Engineer: The target is a putative redox protein from Flavobacteriales: MSTSVKARIGKENYRTVVVSDSHNFVIDEPISAGGKDLGPNPGELLSAALATCSTATVKMYADRKGWNVDEVTIEVDFKRNLKLDTTTFTKNIKITGDLTDEQIHKLHEISGRCPVHKMLAGNIEIKSELI

The starting minibinder is: SRRFAKHFDSEEDYEEFRQDLKDSVEETLKDAGDMDAEDIAFFVLMEFLFLMGIMYRRVLRKMFAEYGIPAKDVSFGNKKAVKALLAIIKVILN

This is the structural model for those sequences.
């Protein structure tokens, strides 16, 4: 999985082209924030990263165990508490298929072991340089 | 066993990898519940492929080649790769 991307924005508010090794896509800001709503905003991308990492982890684990999963749905939102300077991500998980309650409970636990979940729950250091 | 040390540029690099592997196994075990050994290897492989640096991915590919697993098949969703990592863990960590 590639984690390297480049984001480029020019004078236009706020259409941003993001490029990875083999993909590109557009992000923007909502109209209420002065953008043109031409793509998801940065918050939506962050929520999507957690949601898709969690669904993929559940599916890959279940497939390896031979468990009969029909669909995994994970809704993610987050809220910032300005007083505590903390951010809380909430995952709402629905799993369907020919599964016992024990299997569903296990898959819920497994959803929390995806790499993006572990990264966001840990300490984060951000370094930046002008080049 | 020092079977895989040859894939590292130095003894120090090998010992760092060995310690990181041990830490990943121990972290996974703390939350394991009813997971079996292959489940633990699954999460260790996921951690090493996505959270560790490119160097560890390259070394893992060399180790998996010794188990007949080509680089394109080295993924945590591959049952053979998970079993190979379990064998590698046993060799490196006793």

Analyst: All structures and outcomes here come from computation, and none is a measurement.

Engineer: Hypothetically, would changing binder threonine 28 to glutamine, aspartate 39 to isoleucine and leucine 51 to isoleucine make binding worse or better? Thr28's backbone hydrogen-bonds to target Arg113, Asp39 rests on target Tyr61 and pairs with Arg64 and Lys65, and Leu51 touches target Pro115.

Analyst: Worse, by prediction, with no reliable placement on the target. Losing Asp39's charge may matter, but the three mutations can't be separated. The starting design remains the reference.

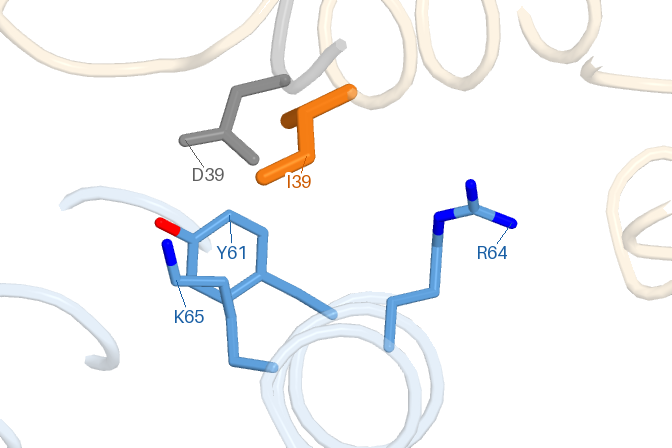
Binder aspartate 39 to isoleucine beside target Tyr61, Arg64 and Lys65, with the old side chain gray, the new one orange and target residues blue. These views use one predicted model apiece and draw its polar contacts as dashes; the description keeps to bonds found in a majority of the models.

Engineer: How would mutating phenylalanines 42 and 43 to leucine, in the binder's second helix, change the interaction? Phe42 lies against target Met60, Tyr61 and Arg64, and Phe43 against target Tyr61, Ile110 and Arg113.

Analyst: It is predicted to weaken, and the new contacts are uncertain. Two leucines probably cover less of this surface than two rings, though either mutation could be responsible.

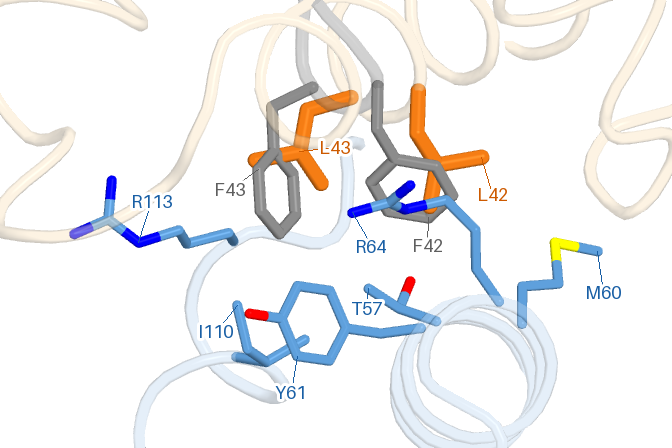
Binder phenylalanines 42 and 43 to leucine, near target Met60, Tyr61, Arg64, Ile110 and Arg113.

Engineer: What happens with binder phenylalanine 42 to aspartate, phenylalanine 50 to leucine and leucine 51 to lysine? Phe42 covers the target's Met60 patch, Phe50 touches target Met1, and both Phe50 and Leu51 meet target Pro115.

Analyst: Predicted binding goes down, and no clear pose emerges. Burying charges against nonpolar surface is costly, which may explain the combined result.

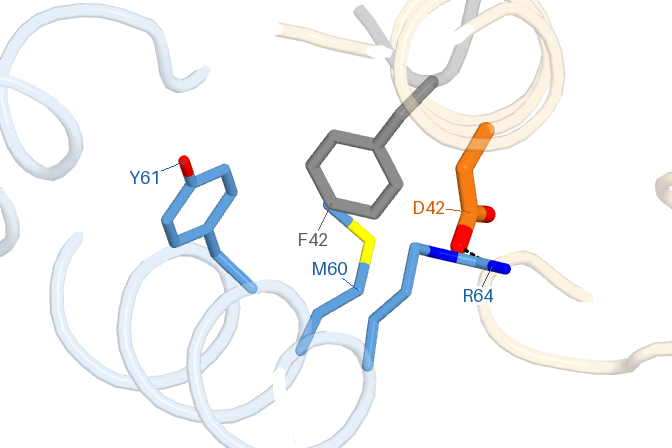
Binder phenylalanine 42 to aspartate, near target Met60, Tyr61 and Arg64.

Engineer: Does changing binder methionine 35 to serine, phenylalanine 43 to tyrosine and methionine 46 to phenylalanine help, or is it a liability? Loop residue Met35 grazes target Lys106 and the Tyr61, Ile110 and Arg113 patch under binder Phe43. Met46 contacts target Thr57 and Pro115.

Analyst: It's a large predicted liability, leaving no dependable pose. An added hydroxyl and a rigid ring might crowd the interface, but no single mutation can be blamed.

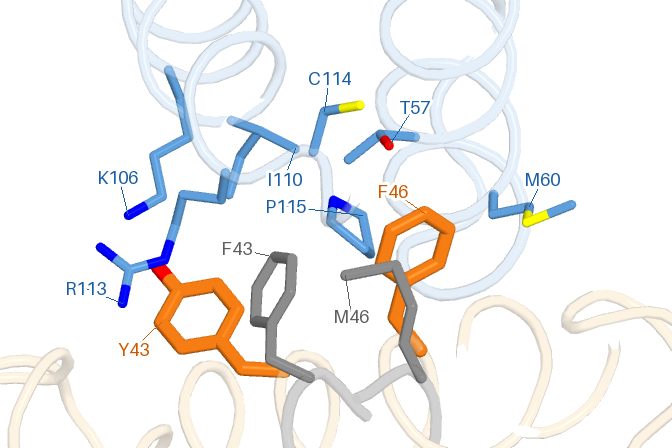
Binder methionine 46 to phenylalanine and phenylalanine 43 to tyrosine, near target Thr57, Ile110, Arg113 and Pro115.

Engineer: Would glutamate 27 to tyrosine, aspartate 31 to valine and aspartate 39 to leucine make the binder worse or better? Glu27 pairs with target Lys118, Asp31's backbone bonds to target Arg113, and Asp39 pairs with target Arg64 and Lys65.

Analyst: Far worse in the prediction, with the contacts unresolved. Removing these acids plausibly spoils the match to a positively charged surface.

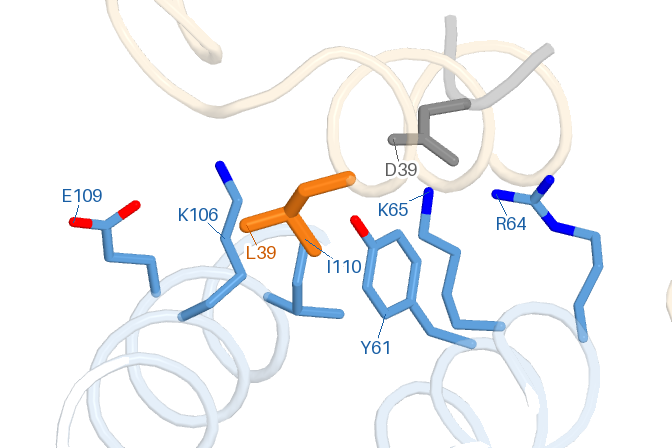
Binder aspartate 39 to leucine, laid onto the reference pose near target Tyr61, Arg64 and Lys65.

Engineer: How would binder phenylalanine 43 to leucine with phenylalanine 50 to methionine change the interaction? The first ring meets target Tyr61, Ile110 and Arg113, the second target Met1 and Pro115.

Analyst: The predicted interaction hardly changes. Leu43 keeps target Arg113 and Met50 keeps target Pro115, so other hydrophobic side chains seem adequate here. Neither mutation is kept.

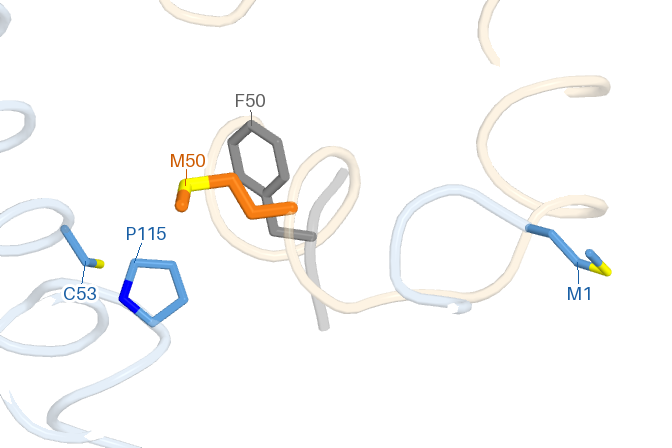
Binder phenylalanine 50 to methionine, near target Met1, Cys53 and Pro115.

Engineer: What happens with binder phenylalanine 43 to leucine alone, taking that ring away from target Tyr61, Ile110 and Arg113?

Analyst: Predicted binding stays put, as does the reference. Leu43 contacts target Arg113 in a shifted pose. Binder Glu38 and Asp39 gain salt bridges to target Lys65 and Lys106 respectively, and binder Phe42 reaches target Thr57. Meanwhile Asp39 loses target Arg64, and binder Leu51 leaves target Pro115. These changes may cancel out. The double leucine variant therefore probably suffers from losing Phe42, or both rings together.

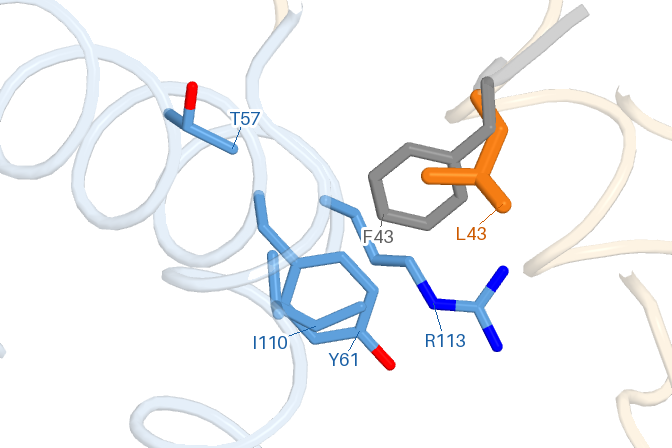
Binder phenylalanine 43 to leucine, near target Thr57, Tyr61, Ile110 and Arg113.

Engineer: Are binder glutamate 27 to aspartate, aspartate 31 to glutamate and aspartate 34 to tyrosine an improvement or a liability? Glu27 pairs with target Lys118, Asp31's backbone bonds to target Arg113, and Asp34 sits near the like charge of target Glu102.

Analyst: A predicted liability, without a trustworthy pose. The altered reach of the acids or the bulky loop tyrosine may outweigh any relief from repulsion.

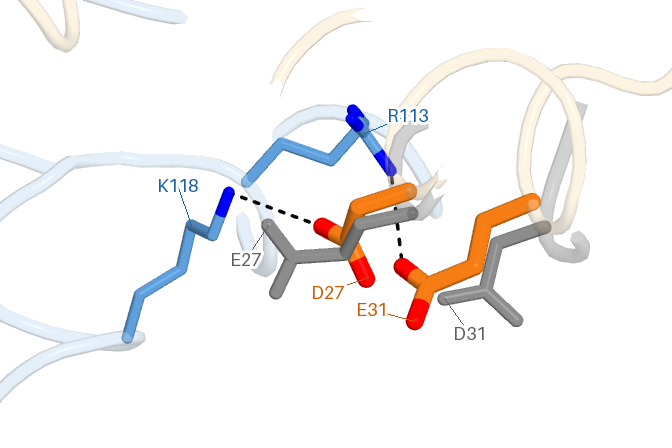
Binder aspartate 31 to glutamate and glutamate 27 to aspartate, near target Arg113 and Lys118.

Engineer: Would aspartate 39 to histidine alone make the binder worse or better? The aspartate touches target Tyr61 and bridges to Arg64 and Lys65.

Analyst: Far worse, as modelled, and the binder finds no convincing position. This isolates position 39. Histidine is bulkier and lacks the negative charge, suggesting that the salt bridges are important.

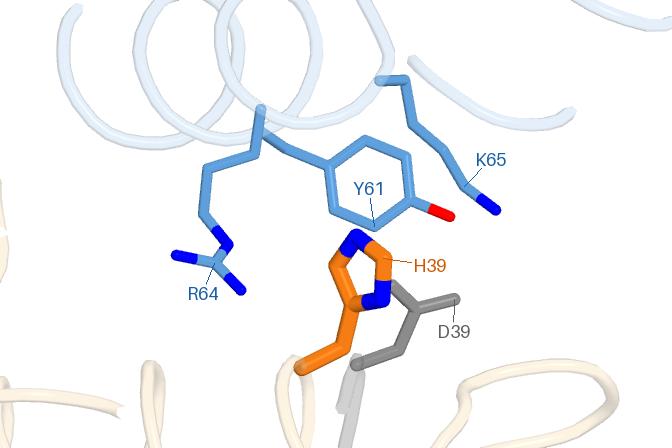
Binder aspartate 39 to histidine, near target Tyr61, Arg64 and Lys65.

Engineer: How would changing binder threonine 28, aspartate 39 and phenylalanine 42 all to tyrosine affect the interaction? On the target, their respective partners include Arg113, Lys65 and Met60, and the latter two binder residues share Tyr61 and Arg64.

Analyst: It would be expected to weaken, with the placement unclear. That fits a need for Asp39, so it says little about the other tyrosines.

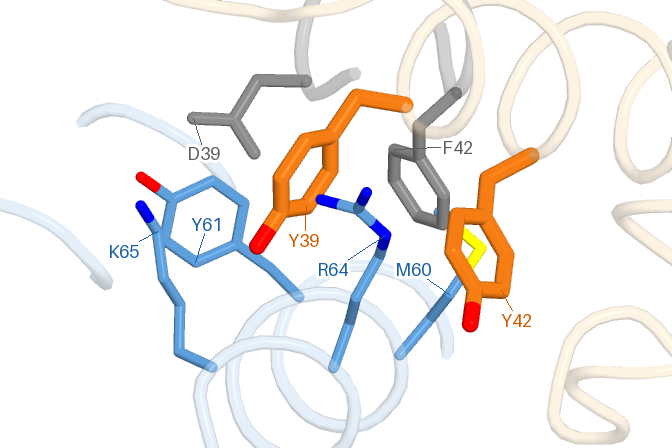
Binder aspartate 39 and phenylalanine 42 to tyrosine, near target Met60, Tyr61, Arg64 and Lys65.

Engineer: What happens in the phenylalanine 76 to tyrosine variant? This binder loop residue leans on target Met60.

Analyst: Computed binding stays about level, so the reference stands. Tyr76 still contacts Met60, and its hydroxyl apparently adds little.

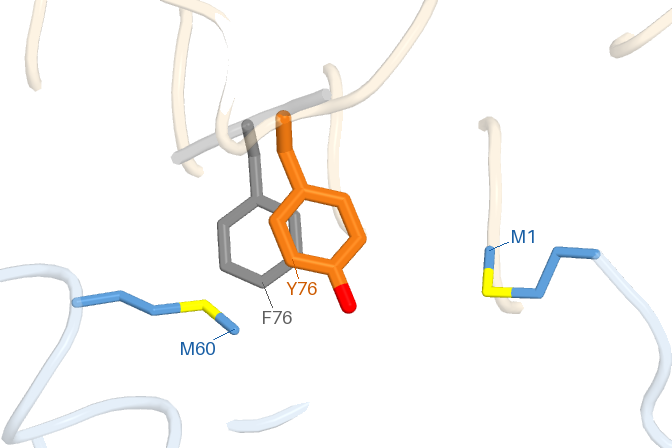
Binder phenylalanine 76 to tyrosine, near target Met1 and Met60.

Engineer: Does binder phenylalanine 43 to tyrosine with glutamate 47 to phenylalanine help or hurt? Phe43 sits against target Tyr61, Ile110 and Arg113, and Glu47 pairs with target Lys118.

Analyst: It hurts predicted binding badly, and the contacts can't be assigned. Both variants with Tyr43 fare very poorly, perhaps because the hydroxyl fits badly, but neither isolates it.

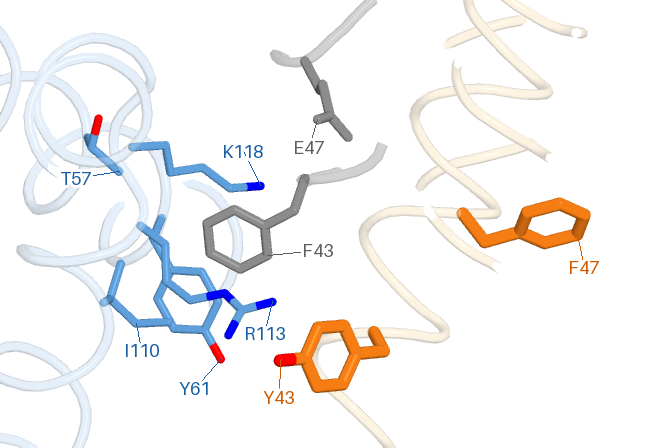
Binder phenylalanine 43 to tyrosine and glutamate 47 to phenylalanine, laid onto the reference pose near target Tyr61, Ile110, Arg113 and Lys118.

Engineer: Would methionine 52 to glycine make the binder worse or better? It ends the second helix and has no consistent target contact.

Analyst: Better, by prediction, and this variant becomes the reference. Gly52 only brushes target Met1, Ser2 and Thr3, but the pose shifts. Binder Asp20 and Glu47 now lie against target Met1, with Asp20 hydrogen-bonding to its backbone, while binder Glu27 and Glu47 lose their bridges to target Lys118. Removing the side chain may make room for the target's N-terminus.

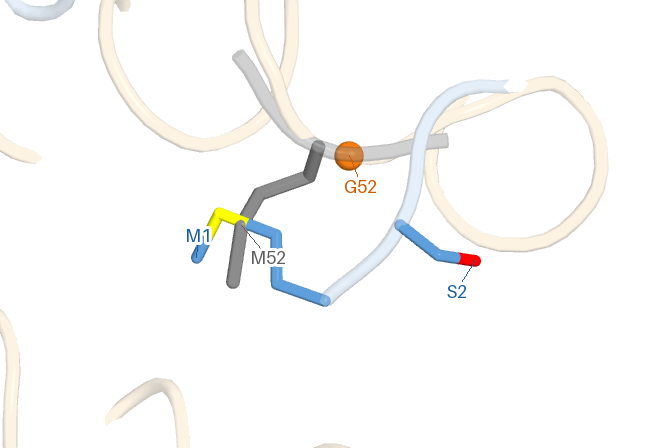
Binder methionine 52 to glycine near target Met1 and Ser2, with the old binder laid onto the new pose.

Engineer: How would adding binder phenylalanine 50 to methionine change the interaction? In this reference, the ring touches target Cys53 and Pro115.

Analyst: It likely wouldn't change the modelled binding, and Phe50 stays. Met50 contacts target Met60 and Pro115, apparently trading one nonpolar contact for another.

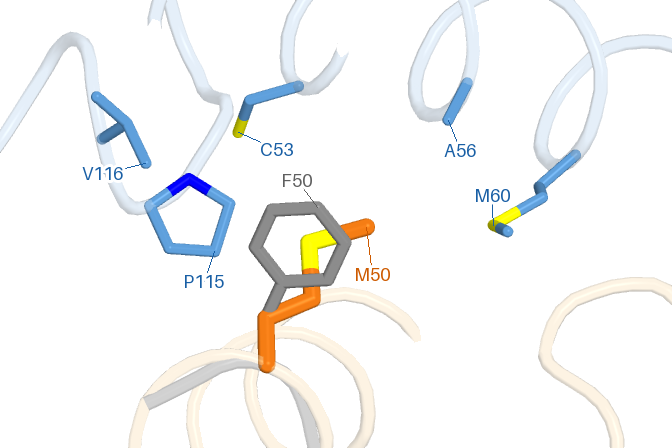
Binder phenylalanine 50 to methionine, near target Cys53, Ala56, Met60, Pro115 and Val116.

Engineer: What happens with binder phenylalanine 76 to proline and lysine 79 to tyrosine? Phe76 rests on target Met60, and Lys79, in the fourth helix, skims target Arg64.

Analyst: Predicted binding goes up greatly, and both mutations enter the reference. Pro76 and Tyr79 make much the same contacts as their predecessors. However, binder Gly77 gains a backbone-to-backbone hydrogen bond with target Arg64, and binder Asp39 settles against target Tyr61. Proline may hold the loop in a suitable shape, though its effect isn't isolated.

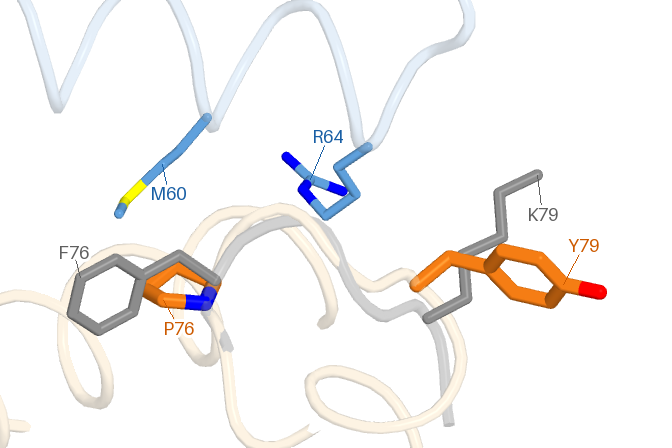
Binder phenylalanine 76 to proline and lysine 79 to tyrosine, near target Met60 and Arg64.

Engineer: On this reference, is binder phenylalanine 50 to methionine an improvement or a liability? The ring now meets target Cys53, Ala56 and Met60.

Analyst: Neither; it's predicted to be neutral and isn't kept. Met50 touches target Cys53 and Pro115, again suggesting that this patch accepts either hydrophobic shape.

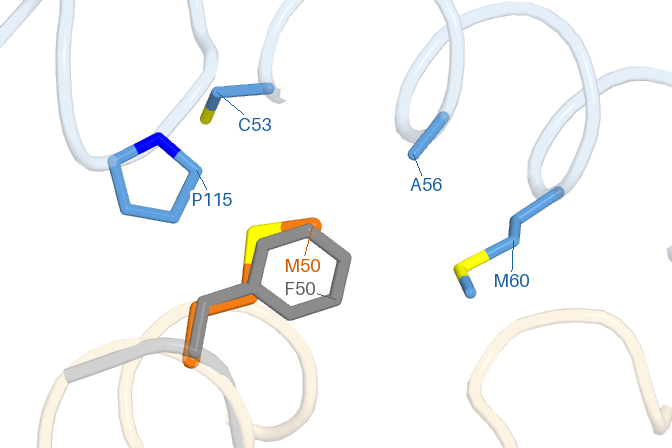
Binder phenylalanine 50 to methionine, near target Cys53, Ala56, Met60 and Pro115.

Engineer: Would methionine 35 to aspartate, methionine 46 to valine and tyrosine 79 back to lysine make the binder worse or better? Met35 grazes target Arg113, Met46 contacts target Thr57, Met60 and Pro115, and Tyr79 just reaches target Arg64.

Analyst: Better in the prediction, and all three are kept. Asp35 forms a salt bridge with target Arg113, Val46 retains target Pro115, and Lys79 lies along target Arg64. Binder Asp31 swaps its backbone bond to Arg113 for a bridge to target Lys118. Binder Phe42 gains target Thr57, binder Leu51 bonds backbone to backbone with target Ser2, and binder Asp39 leaves target Tyr61. Improved charge pairing may contribute, but the credit belongs to the set.

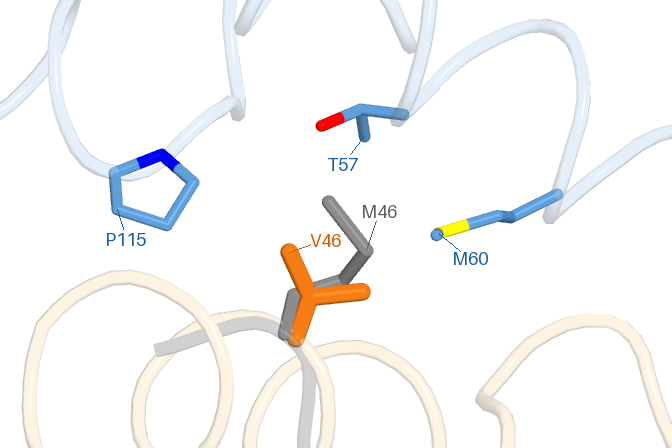
Binder methionine 46 to valine, near target Thr57, Met60 and Pro115.

Engineer: Which design ranks highest overall?

Analyst: That variant, carrying Asp35, Val46, Gly52 and Pro76. Its interface is confidently modelled, and its predicted binding is far better than the start's: SRRFAKHFDSEEDYEEFRQDLKDSVEETLKDAGDDDAEDIAFFVLVEFLFLGGIMYRRVLRKMFAEYGIPAKDVSPGNKKAVKALLAIIKVILN

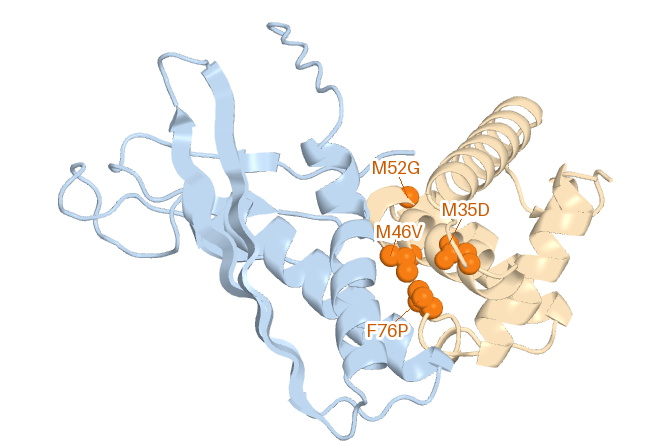
The final complex, with the target pale blue, the binder pale orange and side chains that differ from the start as orange spheres.

Engineer: What does this target want from a binder?

Analyst: The predictions favor a hydrophobic helix face bordered by acids. Binder Phe42 covers target Thr57, Met60 and Tyr61, binder Phe43 meets target Ile110 and Arg113, and binder Val46, Phe50 and Leu51 surround target Pro115. Leucine is tolerated at 43, and methionine at 50. Among the binder's acids, Asp39, facing target Arg64 and Lys65, has the clearest support, while Asp31, Asp34, Asp35 and Glu38 also pair with basic target residues.

They also favor glycine at binder position 52, beside the target's N-terminus, and a loop that touches target Met60 and bonds to the backbone of Arg64, as the one with Pro76 does. They argue most directly against giving up the acid at 39. On the weaker evidence of combined mutations, they also disfavor replacing Phe42, placing tyrosine at 43 or putting charges on the hydrophobic face.